User: How can a small helical binder grip a surface where exposed nonpolar side chains lie among glutamates? The target is a DUF1492 domain-containing protein from Apilactobacillus, possibly just one domain of it.

Target sequence: MDNELIKRAEKIFLKYKEEHTKETSDQIALKAMSYSGMPSGSPKDNPEEAKITSHIEAYTFCEQVRESISKINNKKYRDVLTNKYIEEMPNTQMIADASEISRSTYFNIINPAMIAFAKICPVEM

Starting binder, 71 residues: DEPLEIIKYFFKNMTPDIFARVLKRLGVSPDDTEDLVEMYTSVDWDDPDDFREFIDRLLEILIKYRRRRRR

Modelled complex:
């Protein structure tokens, strides 16, 4: 059970990295300026609407992840998950420093934090 | 909030017709689409609280339909 919850959380955060790239893509934002010329009414040749739809789906997924972290009742768990997976800090010392804990404490709480997240986050993989 | 500002830019550059078609692609019912389009046309894009209220409602609806589709 706990190992399955950790694996579920890992899958969700891996997808978050992919979807976060989509929700922050500058190319999609810049191309929005050209949408005024899109033909209306034909669903089969409307790739711009599909890109907008994909962007909204990415935003929705990422917001569910961020909201799920915010619902964890432990500040240290919220901080380490945010610094590791949302801010994408590159190493454990940086994550620990930003979370105001020792590296030893980081290693003790990362798995419980992942479990707490997996219990809260409603997304299905 | 970079993701929020990017999606706001998309909404400011859509039309209500495009927004309605996007909601249909996302699986939103005609009744909820009508309600969201009405809200969309009333948003003051320069008022961050008004925009946030719209986004919160949109997300609530989208999450509702994602769960139904995953049965």
């Amino acid at each position: 059970m706990d190992n399955e919850l950790i694996k579920r959380a890992e899958k969700i955060f891996l997808k978050y990295k992919e979807e976060h790239t989509k929700e922050t893509s500058d190319q999609i934002a810049l191309k929005a300026m050209s949408y005024s010329g899109m033909p209306s009414g034909s669903p089969k040749d409307n790739p711009e609407e599909a890109k907008i739809t994909s962007h909204i789906e990415a935003y929705t997924f990422c917001e569910q992840v961020r909201e799920s972290i915010s619902k964890i009742n432990n500040k240290k768990y919220r901080d380490v998950l945010t610094n590791k997976y949302i801010e994408e800090m590159p190493n454990t010392q940086m994550i620990a420093d930003a979370s105001e804990i020792s590296r030893s404490t980081y290693f003790n709480i990362i798995n419980p934090a992942m479990i707490a997240f997996a219990k809260i986050c409603p997304v299905e993989m | 909030d970079e993701p929020l500002e990017i999606i706001k830019y998309f909404f400011k550059n859509m039309t209500p017709d495009i927004f309605a078609r996007v909601l249909k692609r996302l699986g939103v019912s005609p009744d909820d689409t009508e309600d969201l389009v009405e809200m969309y046309t009333s948003v003051d894009w320069d008022d961050p609280d008004d925009f946030r209220e719209f986004i919160d409602r949109l997300l609530e609806i989208l999450i509702k339909y994602r769960r139904r589709r995953r049965r």

Reply: It has to cover the nonpolar patches without stranding charges away from water. All structures and outcomes here are computational predictions, and none has been measured.

In the starting model, binder helix 1 lies against target Glu23, Thr24, His55, Ile56 and Tyr59. Helix 2 covers the target from Glu49 to Glu57, and helix 4 meets target Tyr59, Thr60, Glu63 and Gln64. Each trial alters the best binder so far, called the parent, and is compared with it.

User: The first trial is I18M. Binder Ile18, in helix 2, only grazes target Glu49. What happens?

Reply: The variant ranks about level with the parent and is not kept. Met18 rests against target Glu49, and binder Arg25 gains a hydrogen bond to the backbone of target Asn46. However, binder Val22 loses target Ile52, among other shifts, so gains and losses may cancel.

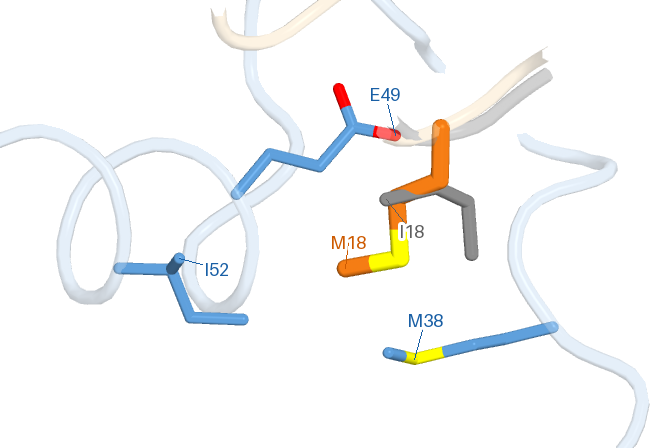
I18M near target Glu49 and Ile52, with the old side chain gray, the new one orange and target residues blue. The close-ups each come from a single predicted structure, whose polar contacts are dashed; the text goes by what most predictions agree on, which may be fewer bonds.

User: What about F10I, M14E and L59F together? Binder Phe10 in helix 1 contacts target His55, loop residue Met14 brushes target Ile52, and Leu59 in helix 4 lies against target Tyr59, Thr60 and Glu63.

Reply: By the score there is little difference, so the parent stays. Ile10 touches target Ile52 and His55. Glu14 also meets Ile52 but brings its charge near target Glu48. Phe59 trades target Tyr59 for Gln64, and binder Arg52 loses its salt bridge to target Glu63. Helpful and harmful effects could be masking each other.

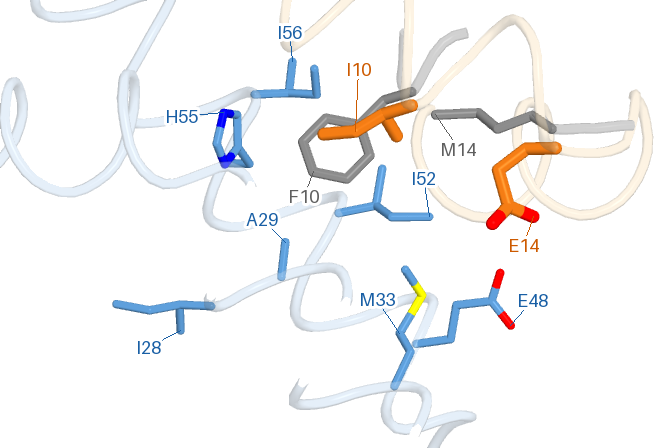
F10I and M14E with target Glu48, Ile52, His55 and Ile56.

User: Binder Leu26, in helix 2, nestles against target Thr53, Ile56 and Glu57. How does L26E fare?

Reply: It is computed to be strongly unfavorable and is dropped. No reliable bound arrangement emerges, so its contacts are unknown. A carboxylate here would probably be partly buried against target Ile56 and repelled by Glu57, costs that leucine avoids.

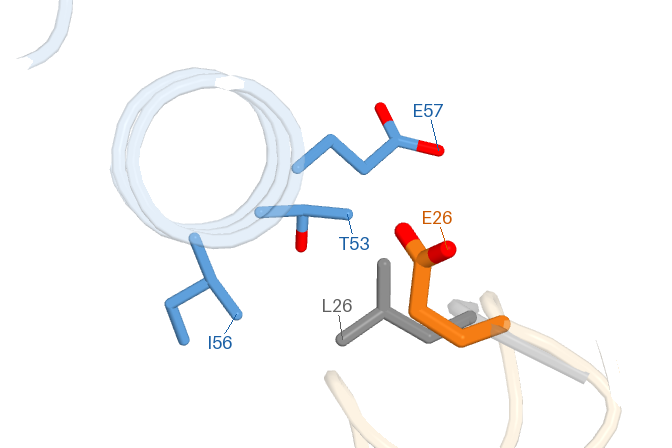
L26E laid onto the parent's pose, beside target Thr53, Ile56 and Glu57.

User: And E2Q? Binder Glu2, at the start of helix 1, lightly touches target Thr24.

Reply: The ranking hardly moves, and the parent stands. Gln2 sits more closely against target Thr24, and binder Tyr9 picks up target Leu30, but these peripheral contacts seem to add little.

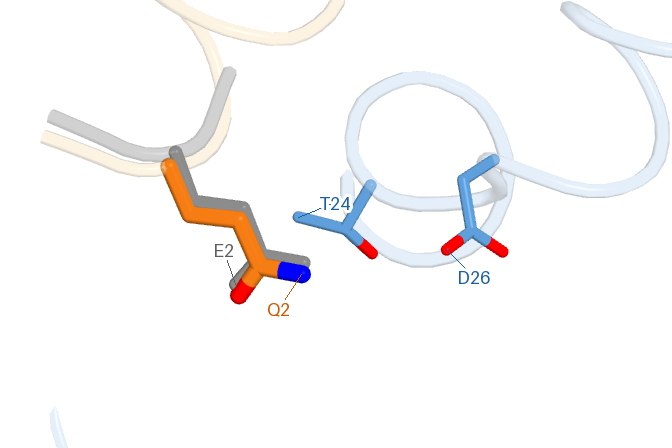
E2Q near target Thr24 and Asp26.

User: Binder Ile55, in helix 4, just reaches target Tyr59. What does I55T do?

Reply: It ranks worse and is discarded. Thr55 keeps no consistent target contact, and the hydrogen bond from binder Arg66 to target Gln64 disappears. Threonine is smaller and more polar, so it may remove useful cover from the tyrosine ring or weaken the binder's own packing.

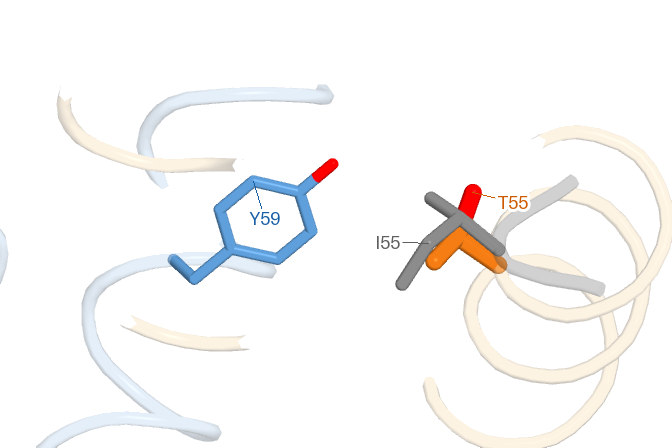
I55T beside target Tyr59.

User: Next come E2H, V22N and R25E. Binder Glu2 skims target Thr24. In helix 2, Val22 contacts target Ile52 and Thr53, while Arg25 lies along target Thr53 and Glu49, forming a salt bridge with the latter.

Reply: The combination is far inferior by the score and is not retained. The model cannot place it with confidence. Glu25 would turn attraction to target Glu49 into repulsion, and Asn22 would put a polar amide against target Ile52. Both are plausible causes, but no substitution is isolated.

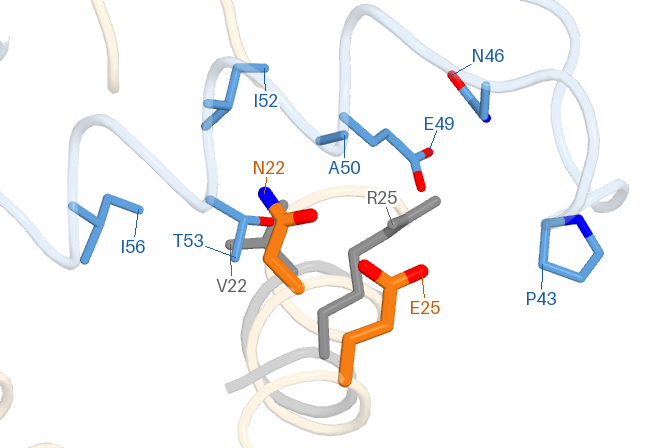
V22N and R25E laid onto the parent's pose, near target Glu49, Ile52 and Thr53.

User: What of E2V, R25P and R52A? Binder Glu2 and Arg25 start with those same contacts, and Arg52 in helix 4 forms a salt bridge with target Glu63.

Reply: This set ranks far worse, with no dependable complex, and the parent remains. Both arginine salt bridges become impossible, and proline, lacking a backbone NH, may disrupt helix 2. Losing Arg25 is common to this trial and the previous one, which suggests that it matters without proving it.

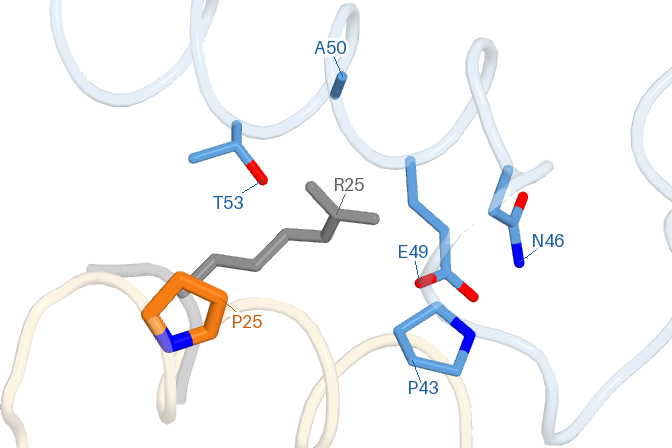
R25P laid onto the parent's pose, near target Asn46, Glu49 and Thr53.

User: Binder Tyr9, in helix 1, has no persistent target contact. How about Y9F?

Reply: It is computed to be roughly neutral and is left behind. Phe9 only brushes target Met33, and the hydroxyl appears to contribute little.

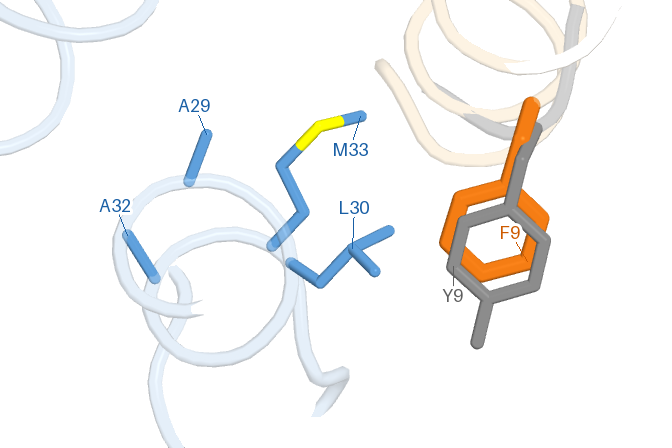
Y9F near target Leu30 and Met33.

User: Binder Arg66, in helix 4, hydrogen-bonds to target Gln64 but lies near the like charge of target Lys15. What follows from R66Y?

Reply: The substitution is computed to be unfavorable, so Arg66 stays. Tyr66 makes only glancing contact with target Lys15, Phe61 and Glu124, and the bridge from binder Arg52 to target Glu63 is lost. Relief from repulsion apparently fails to repay the missing polar interactions.

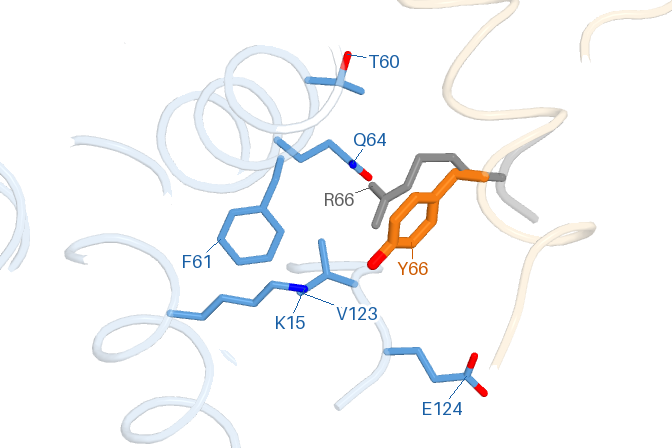
R66Y among target Lys15, Phe61, Gln64 and Glu124.

User: And E2N, where binder Glu2 sits at the edge of target Thr24?

Reply: Its rank is essentially unchanged, and it is not adopted. Asn2 has no lasting target contact, suggesting that the original touch is dispensable.

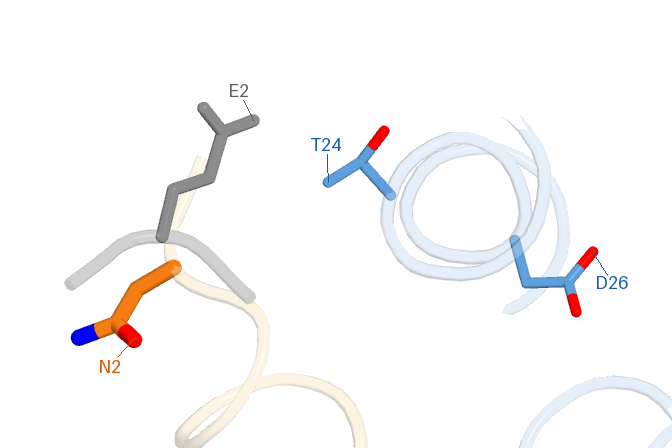
E2N near target Thr24 and Asp26.

User: Now take Y9E, M14L and L62I. Binder Tyr9 has no regular partner on the target, Met14 grazes target Ile52, and Leu62 in helix 4 lightly meets target Ile56 and Thr60.

Reply: The variant is superior by the score and becomes the parent, with all three carried forward. Leu14 packs against target Ile52, while Glu9 remains without a steady contact and Ile62 keeps the same light ones. Binder Ile63 gains target Thr60, and binder Ile7 loses target Ile56. A snugger nonpolar fit at position 14 is an appealing explanation, but the credit cannot be divided.

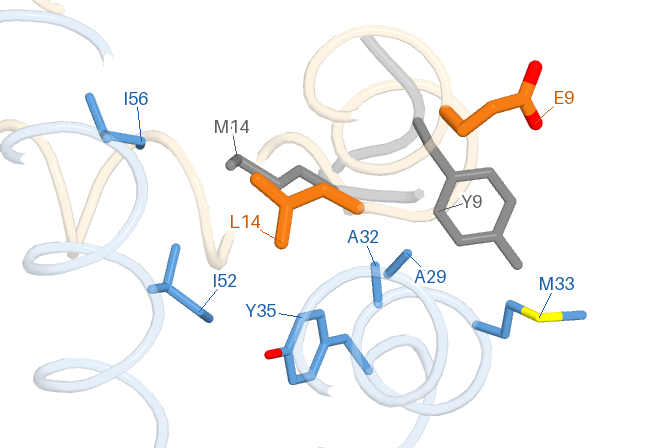
Y9E and M14L with target Met33, Tyr35, Ile52 and Ile56.

User: In this parent, binder Glu2 has no stable target contact. What does E2R give?

Reply: It ranks much the same and is not kept. Arg2 forms a salt bridge with target Asp26, but an exposed ion pair competes with water and may yield little net benefit.

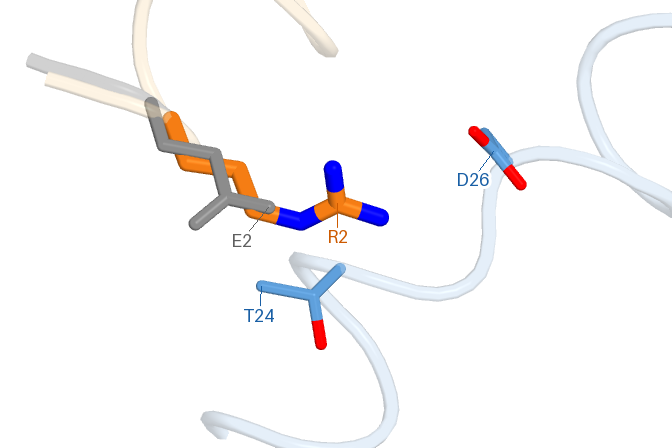
E2R near target Thr24 and Asp26.

User: Binder Ile7, in helix 1, rests on target His55 and Tyr59. How does I7M compare?

Reply: The two are about equal by the score, so Ile7 stays. Met7 keeps the same partners, although binder Phe11 loses target Ile56. Either nonpolar side chain seems able to cover these rings.

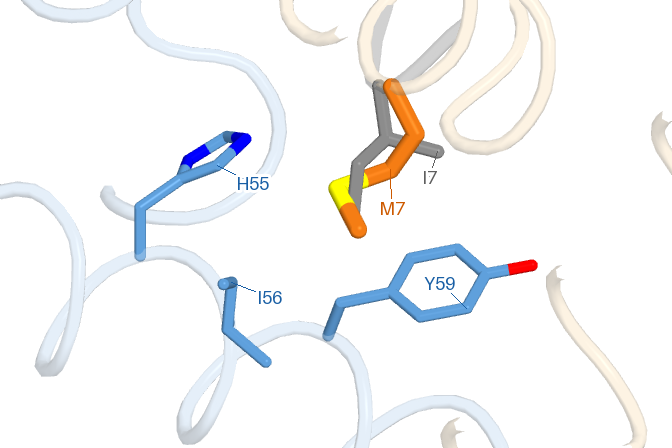
I7M with target His55, Ile56 and Tyr59.

User: What about F10I alone? Binder Phe10 now lies against target Ile52, His55 and Ile56.

Reply: This is computed to be favorable, and the variant becomes the parent. Ile10 itself retains only target His55, but binder Ile7 and Leu26 both gain target Ile56, while binder Pro3 loses target Arg66. The smaller side chain may let its neighbors settle closer. F10I also appears in the earlier neutral combination, where its companions or the different parent may hide the benefit.

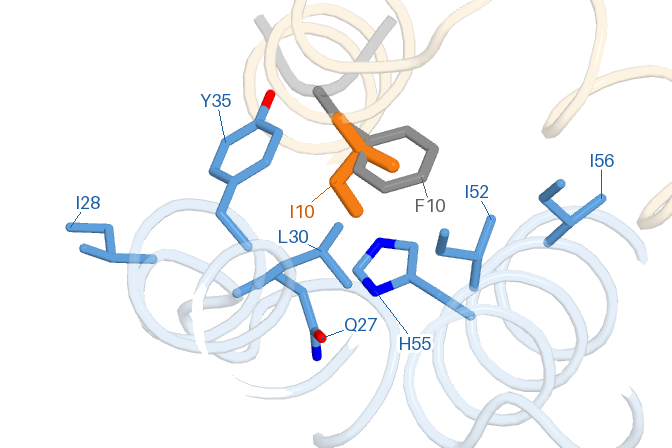
F10I near target Ile52, His55 and Ile56.

User: How does I18M do in this background, where binder Ile18 faintly contacts target Glu49 and Ile52?

Reply: Again it ranks alongside the parent and is not retained. Met18 packs more fully against both target residues, perhaps gaining only enough to offset the cost of ordering a flexible side chain.

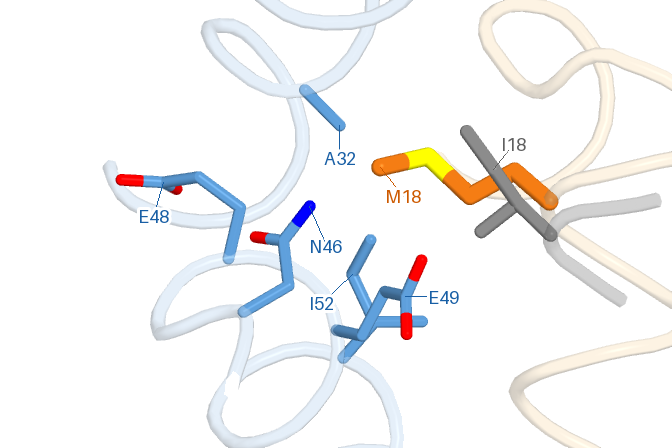
I18M near target Glu48, Glu49 and Ile52.

User: Binder Trp45 sits in a loop with no sustained target contact. What about W45F?

Reply: The computed effect is negligible, and Trp45 stays. Phe45 also remains clear of the target, so this position probably has little role in recognition.

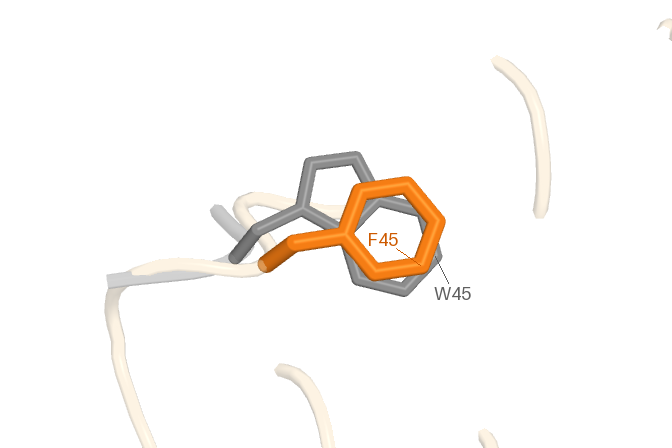
W45F, with no target residue close enough to be drawn.

User: And E2R on the current parent, where binder Glu2 brushes target Thr24?

Reply: The score is nearly unchanged, so the parent holds. Here Arg2 merely grazes target Asp26, consistent with a loose, exposed position.

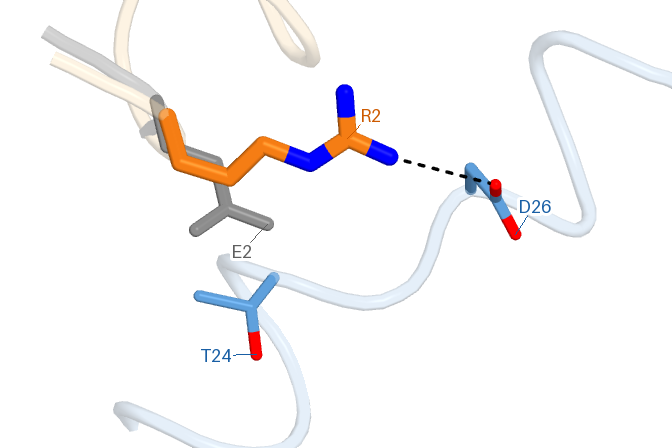
E2R beside target Thr24 and Asp26.

User: Which design comes out best overall?

Reply: The one carrying Y9E, F10I, M14L and L62I. It ranks far better than the starting binder, and its interface is predicted with confidence.

Its sequence is: DEPLEIIKEIFKNLTPDIFARVLKRLGVSPDDTEDLVEMYTSVDWDDPDDFREFIDRLLEIIIKYRRRRRR

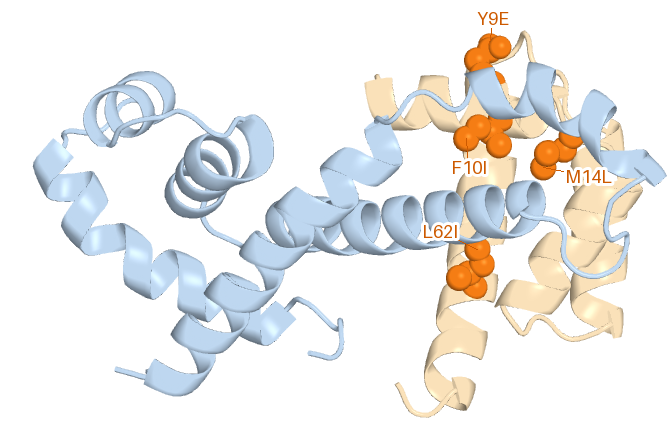
The whole final complex, with the target pale blue, the binder pale orange and side chains that differ from the start as orange spheres.

User: What does this target want from a binder?

Reply: The predictions favor a well-fitted nonpolar surface over target Ile52, Thr53, His55, Ile56, Tyr59 and Thr60. Binder Pro3, Ile7, Ile10 and Phe11 supply it from helix 1, Leu14 from the loop, Val22 and Leu26 from helix 2, and Ile55, Leu59 and Ile63 from helix 4. Fit seems to matter more than bulk, since isoleucine outranks phenylalanine at position 10.

Around that surface, the favored design pairs binder Arg21 and Arg25 with target Glu49, and binder Arg52 with target Glu63, though none of these arginines is tested alone. Arginine is also preferred to tyrosine at binder position 66, despite making no steady contact in the final model.

The predictions argue against an acid at binder position 26, threonine at 55 and, less specifically, combinations that remove Arg25 while making position 22 polar or removing Arg52. Single substitutions tried at positions 2, 9, 18 and 45 make little difference, so the models favor refining the central packing over adding contacts at the rim.